Side-chain swaps in an antibody Fv against a RelE/ParE family toxin

The target was a type II toxin-antitoxin system RelE/ParE family toxin from Pseudonocardiaceae.

Target sequence: MLAREWDYYTAPGGGSPVAKELQKVKLSEWEVGRLDALLDLVADGMARPNIDFKYLRDGVSEVLIDGRDRTFRLFYADLGGGPLLLALHFISKKRQVDKRALDLAVKRLREWTKRHS

Starting Fv, numbered sequentially along each chain: VH: EVQLQESGPSLVKPSQTLSLTCSVTGDSVRNNRRSWIRKFPGNKLEYMGYINPFGYLLYHPSLKSRISITRDTSKNQYYLQLNSVTTEDTATYYCASGLGTVWGAGTTVTVSS VL: DIVLTQSPATLSVTPGDSVSLSCRASQSVDIYLHWYQQKSHESPRLLIKYASSSMSGIPSRFSGSGSGTDFTLSINSVETEDFGMYFCQQSYDSHWTFGGGTKLEIK

The predicted pose of the binder on its target:
Amino acid sequence: MLAREWDYYTAPGGGSPVAKELQKVKLSEWEVGRLDALLDLVADGMARPNIDFKYLRDGVSEVLIDGRDRTFRLFYADLGGGPLLLALHFISKKRQVDKRALDLAVKRLREWTKRHS
Amino acid sequence: EVQLQESGPSLVKPSQTLSLTCSVTGDSVRNNRRSWIRKFPGNKLEYMGYINPFGYLLYHPSLKSRISITRDTSKNQYYLQLNSVTTEDTATYYCASGLGTVWGAGTTVTVSS
Amino acid sequence: DIVLTQSPATLSVTPGDSVSLSCRASQSVDIYLHWYQQKSHESPRLLIKYASSSMSGIPSRFSGSGSGTDFTLSINSVETEDFGMYFCQQSYDSHWTFGGGTKLEIK
Repeated sequence: MLAREWDYYTAPGGGSPVAKELQKVKLSEWEVGRLDALLDLVADGMARPNIDFKYLRDGVSEVLIDGRDRTFRLFYADLGGGPLLLALHFISKKRQVDKRALDLAVKRLREWTKRHS
Repeated sequence: EVQLQESGPSLVKPSQTLSLTCSVTGDSVRNNRRSWIRKFPGNKLEYMGYINPFGYLLYHPSLKSRISITRDTSKNQYYLQLNSVTTEDTATYYCASGLGTVWGAGTTVTVSS
Repeated sequence: DIVLTQSPATLSVTPGDSVSLSCRASQSVDIYLHWYQQKSHESPRLLIKYASSSMSGIPSRFSGSGSGTDFTLSINSVETEDFGMYFCQQSYDSHWTFGGGTKLEIK
């Protein structure tokens, strides 16, 4: 398995929306540990389909982080042909995937891809 | 290729602060988890803590009151500070990245009067 | 803390022997269990990640198995270069822990 590396969506104006989303939720120590463990598992090619991640649509997948009292989702793309995993959108969620959140991740992937083509 | 190199004092007096630097080459210090690990006499390893790419810190509970890990992107370095050391802090200190995929060579620190 | 208990503490063998090293976790770590080798005067080297995934460049005689609480590192036909310390480490919870190690030494 090829090792992958994480990169993070940056807006056309240079902002770092995913970093801001992560900081806004103020992760607990345990939640940080679980996030890091799962990101490592995905980057190392050891993530198990429908256990650790799910492919959704339009090149976007998600990982689900169980934070004991709340759930987080990280939307990302595996940019084939290279080592890059692109984090697109991070949300705190109590229920199923919000269609709006997925639409935003897809929009961010398309915007990013156009600028890096 | 990513390389890590520890630097700092080899001798520290009890009650002082141990300060170590890890210099990172071949990658930005921000791009990966940056860890400090130590090996005691007797071949016991302790994961002291890390700073992740987002700036979150995780420390070993027994060290939480006296450890600090920081980074400086402009120098491409990250740091360990361990306050109020005792002879029990005598160890070889390693910087490491990711899931221990890259390690520095280690630096031996002796705490004694 | 998740305690990792390695056994045996010391394993004395002749080159060519096949051996198994045990790591038992005090609670489930799923597949988040990793194996390191540390030879004298060297930094630790990651051999196996996620219980069974060998790192690039690791000889095929090394293999890992297990999940949950019980894990094994196997070395088929030990070579003289394999002697040293072996540690397991878990990355499941918020602070990572190492096992106490197994010393693999020449008989």

All structures were predicted, and every binding outcome was computed from them rather than measured.

Candidate 1. Heavy Y56M with light I31V was predicted to be deleterious relative to the starting design, the first reference. In CDR-H2, Y56 had rested against target L27 and V32 and hydrogen-bonded to the backbone of target L22 and L27. Methionine kept the nonpolar contacts but offered neither ring nor hydroxyl. In CDR-L1, the shorter V31 only grazed target R48. Neither swap was kept.

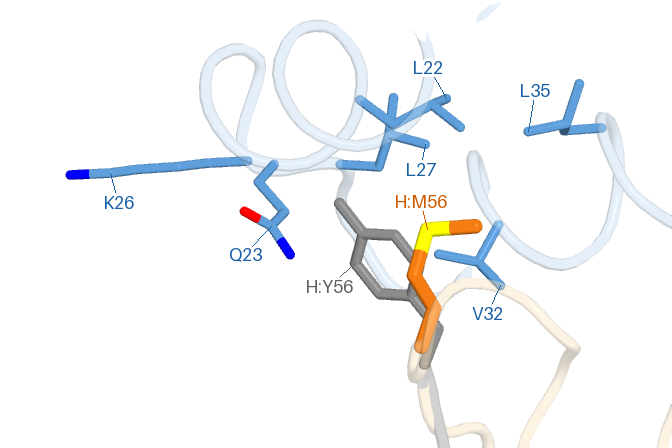
Heavy Y56M near target L22, L27 and V32, with the old side chain gray, the new one orange and target residues blue. Only one of the repeated predictions is pictured each time, with dashes for its possible hydrogen bonds; the text follows the consensus of the predictions, so the two can differ.

Candidate 2. Light I31V/Y32W was predicted to be neutral, leaving the reference unchanged. The larger W32 ring in CDR-L1 kept tyrosine's contacts with target A37 and L41 and also reached L38, while V31 lost touch with target R48. The gain and loss may have offset each other.

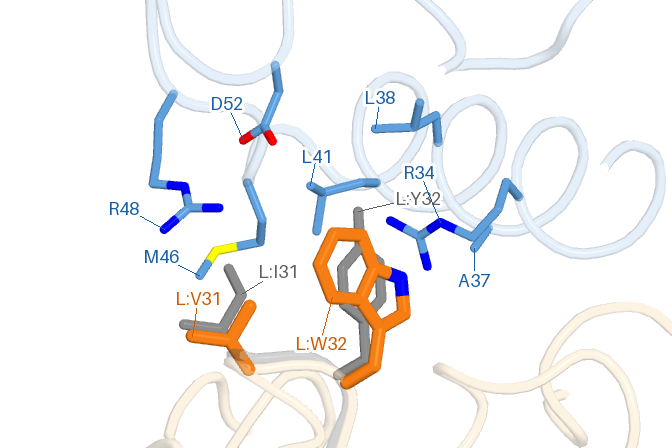
Light I31V/Y32W beside target A37, L38, L41 and R48.

Candidate 3. Heavy Y50I/Y59L with light Y32N was computed to be unfavorable and was dropped. Isoleucine could not reproduce the hydrogen bond from heavy Y50 to target D36, and the small, polar light N32 no longer covered target A37 and L41. Heavy position 59 had little contact either way, so the other swaps were the likelier causes.

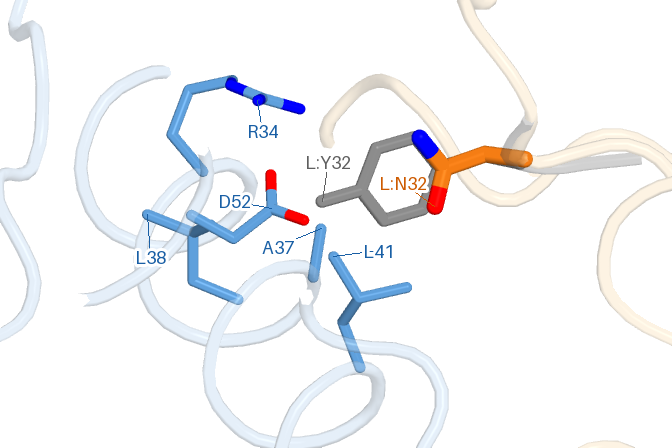
Light Y32N facing target A37, L38 and L41.

Candidate 4. Heavy Y56K/Y59S with light Y32S was predicted to be strongly deleterious and was discarded. Heavy K56 touched target V32 but lost L27 and the backbone hydrogen bonds, while light S32 left the target altogether. Light D30 also lost its salt bridge to target R48. Replacing aromatic rings with polar side chains probably left both hydrophobic patches poorly covered.

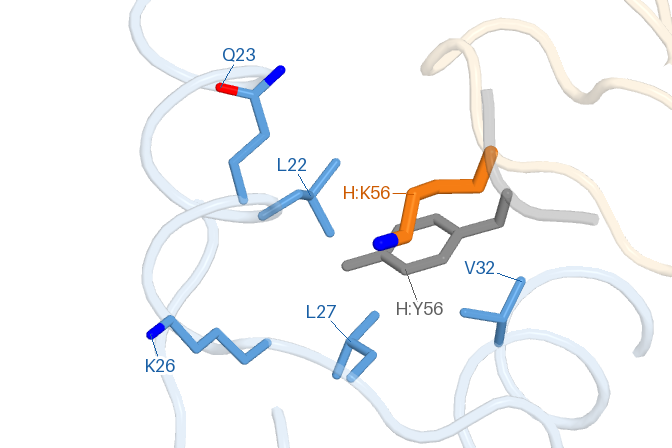
Heavy Y56K near target L22, L27 and V32.

Candidate 5. Heavy L58E/L99I with light D30S/S94T was computed to be unfavorable, so the reference stood. Heavy L58 had lain against target E29 and V32, and glutamate put a negative charge beside E29. Light S30 gave up the salt bridge to target R48. These electrostatic costs plausibly outweighed a new contact between heavy I99, in CDR-H3, and target D40. Light T94 touched target E29 as serine had.

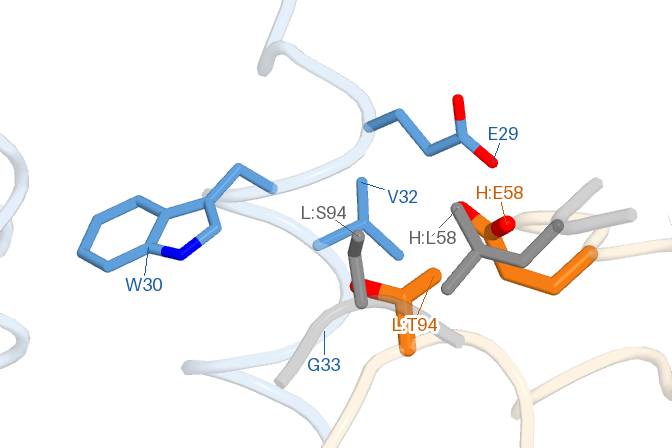
Heavy L58E and light S94T around target E29, V32 and G33.

Candidate 6. Light Y32W/D93T was predicted to be beneficial and became the reference. W32 covered target A37, L38 and L41 and hydrogen-bonded to the backbone of A37, which its indole NH is equipped to do. In CDR-L3, T93 merely brushed target W30, but the swap removed a negative charge near an acidic stretch of the target. Since Y32W had been part of a neutral pair in candidate 2, it could not take the credit alone.

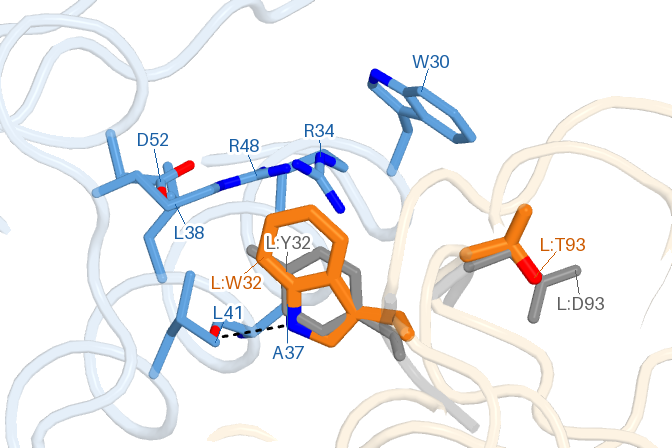
Light Y32W/D93T with target W30, A37, L38 and L41.

Candidate 7. Heavy L58V with light I31V/W32Y was predicted to be neutral and was not adopted. Restoring tyrosine gave up the contact with target L38 and the bond to A37. Heavy V58 kept target V32 but not E29, and light V31 still met target R48. Hydrogen bonds gained from heavy Y56 to the target L27 backbone and from light H95 to target E29 may have compensated.

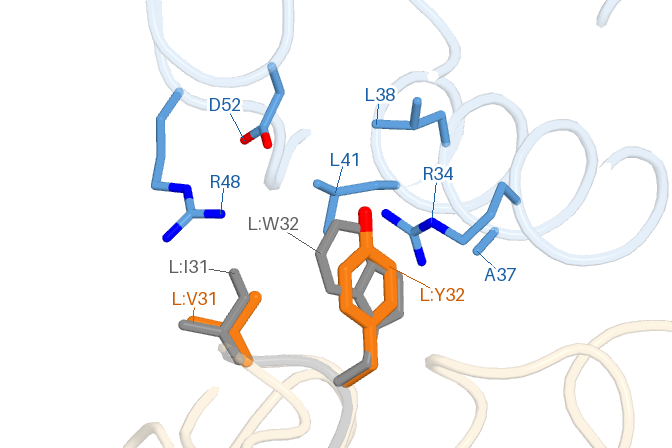
Light I31V/W32Y near target A37, L38, L41 and R48.

Candidate 8. Heavy R33T with light Y92W was computed to be unfavorable and was set aside. Threonine, short and uncharged, could not maintain the CDR-H1 salt bridge to target D40. Light W92 kept tyrosine's contacts with target R34 and added W30, but light D30 and I31 both lost target R48. The missing salt bridges were a plausible cause.

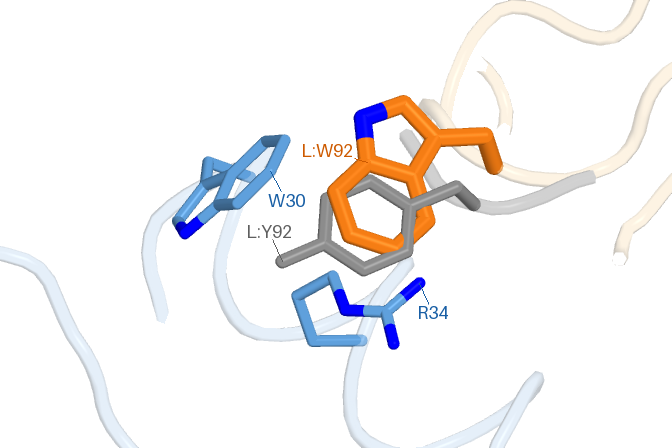
Light Y92W alongside target W30 and R34.

Candidate 9. Heavy N32K/L99I with light S94A was predicted to be beneficial, and all three swaps entered the reference. Heavy I99 met target D40, where leucine had made no lasting contact. Heavy K32 approached target R4 and E5, while nearby heavy R30 gained a salt bridge to target D7 and heavy N31 a hydrogen bond to E5. Light A94 remained peripheral, and light K49 lost its salt bridge to target D44. Closer engagement of the target's N-terminal region may have helped.

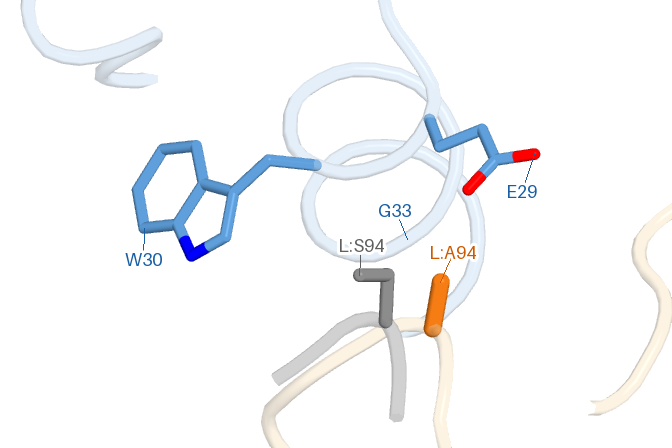
Light S94A near target E29, W30 and G33.

Candidate 10. Heavy Y56F with light S53R/Y92F/H95Y was predicted to be neutral, and the reference was retained. Heavy F56 lost the hydrogen bond to the target L22 backbone but nestled against L22, L27 and V32, suggesting that the ring mattered more than the hydroxyl. The light swaps preserved the existing contacts: R53 with target M46, F92 with target R34 and Y95 with target E29.

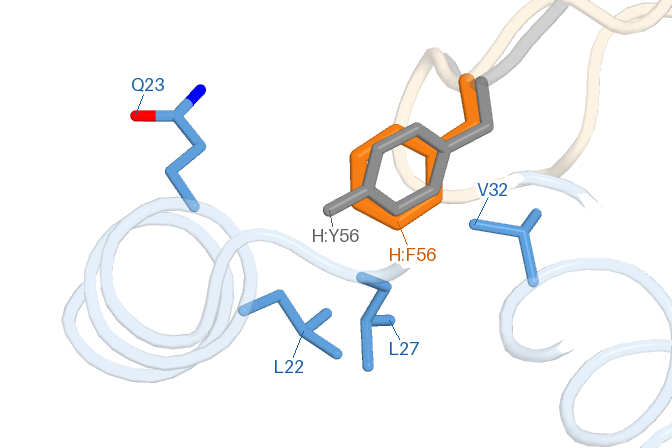
Heavy Y56F among target L22, L27 and V32.

Candidate 11. Heavy I99V with light I31L was likewise predicted to be neutral and was not kept. Heavy V99 still met target D40, light L31 still met target R48, and light K49 regained its salt bridge to target D44. Both sites appeared to tolerate modest changes in aliphatic shape.

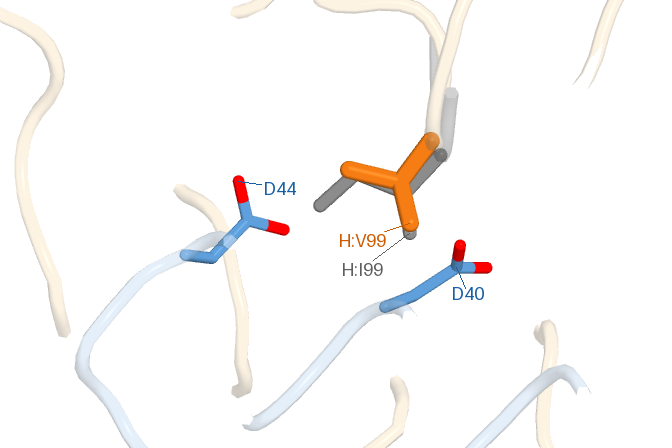
Heavy I99V beside target D40 and D44.

Candidate 12. Heavy F54Y with light Y50L/T93S was computed to be strongly unfavorable and was rejected. In CDR-L2, leucine kept the contacts of Y50 with target L41, D44 and M46 but could not form its hydrogen bonds to D44 and the D40 backbone. The links from light D30 to target R48 and light W32 to the target A37 backbone also broke. Heavy Y54 stayed against target Y8 and L22, and light S93 lost only marginal contacts, making Y50L the likeliest cause.

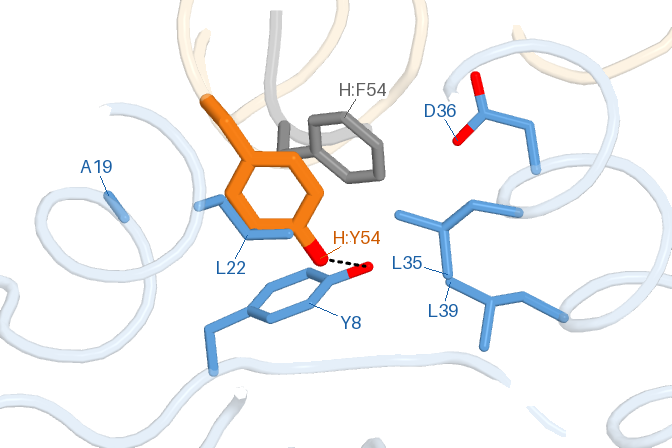
Heavy F54Y near target Y8, A19, L22 and L39.

Candidate 13. Heavy R33K/L58V with light I31V/A51I was predicted to be beneficial and replaced the reference. Heavy K33 preserved the salt bridge to target D40 and lay against D36 instead of bonding to its backbone. Light V31 touched target L41 as well as R48, heavy V58 receded from target E29 and V32, and light I51 made no sustained contact. Heavy F54 and Y56 gained hydrogen bonds to target Q23 and the K26 backbone, respectively, although heavy R30 and N31 lost their polar links. The gain could not be assigned to one swap.

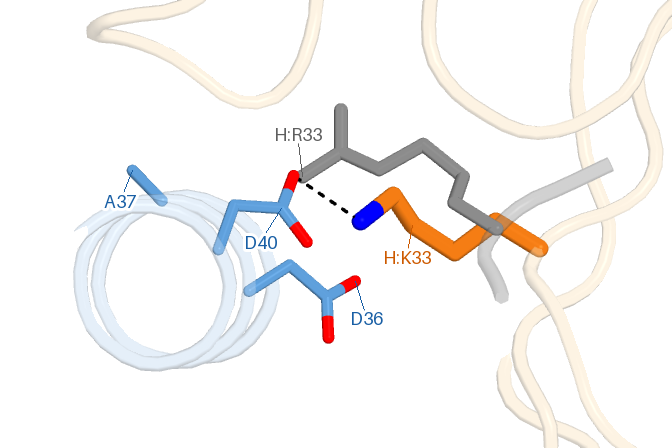
Heavy R33K facing target D36, A37 and D40.

Candidate 14. Heavy F54Y/L57S/Y59H with light Y50H was predicted to be neutral and was not carried forward. Unlike leucine, light H50 kept a hydrogen bond to target D44, although it lost M46 and the bond to the D40 backbone. Heavy Y54 traded target Y8 and A19 for L35 and D36, hydrogen-bonding to the latter. Heavy positions 57 and 59 stayed at the fringe, near target E29. The result reinforced the suspicion of Y50L in candidate 12.

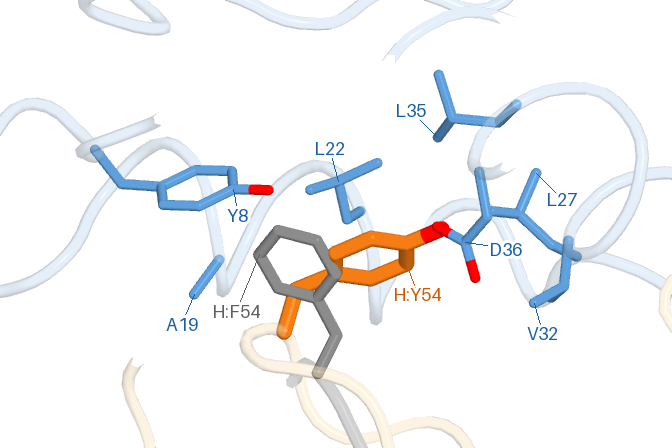
Heavy F54Y with target Y8, L22, L35 and D36.

Candidate 15. Heavy K33D/Y56Q with light Y50L was predicted to be strongly deleterious and was discarded. The complex could not be modelled reliably, so any explanation rested on the old contacts. Heavy D33 reversed a charge that had paired with target D40, heavy Q56 removed the ring from target L27 and V32, and light L50 again lacked a hydrogen-bonding group for target D44.

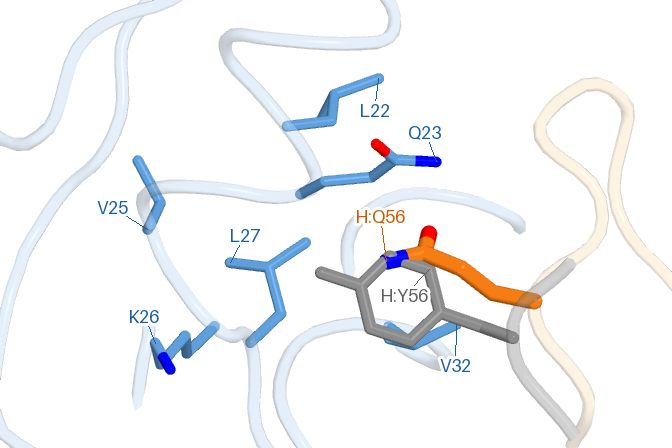
Heavy Y56Q near target L22, K26, L27 and V32.

The best design was candidate 13, which carried heavy N32K/R33K/L58V/L99I and light I31V/Y32W/A51I/D93T/S94A. It was computed to be far more favorable than the start, and its interface was modelled with confidence.

Final sequence: VH: EVQLQESGPSLVKPSQTLSLTCSVTGDSVRNKKRSWIRKFPGNKLEYMGYINPFGYLVYHPSLKSRISITRDTSKNQYYLQLNSVTTEDTATYYCASGIGTVWGAGTTVTVSS VL: DIVLTQSPATLSVTPGDSVSLSCRASQSVDVWLHWYQQKSHESPRLLIKYISSSMSGIPSRFSGSGSGTDFTLSINSVETEDFGMYFCQQSYTAHWTFGGGTKLEIK

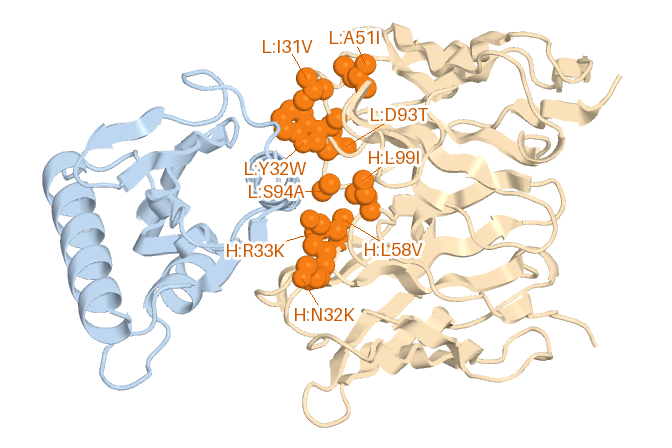
The final complex, with the target pale blue, the binder pale orange and side chains that differ from the start as orange spheres.

Overall, the predictions favored aromatic rings over the target's hydrophobic patches: tyrosine or phenylalanine at heavy 56 for target L27 and V32, the same at heavy 54 for target L22, and tryptophan or tyrosine at light 32 for target A37 and L41. Light 50 appeared to need a ring able to hydrogen-bond to target D44, and heavy Y50 and N52 supplied hydrogen bonds to target D36.

They also favored complementary charge, notably lysine or arginine at heavy 33 for target D40 and aspartate at light 30 for target R48. In the final model, heavy K32, heavy K64 and light K49 paired with target E5, E29 and D44, respectively. Light 31 and heavy 58 and 99 accepted several aliphatic side chains.

Although these swaps were tested only in combination, the predictions argued against nonaromatic residues at heavy 56 or light 32, aliphatic residues at position 50 of either chain, removing the charge at heavy 33 or light 30, and placing an acid opposite target E29 or D40.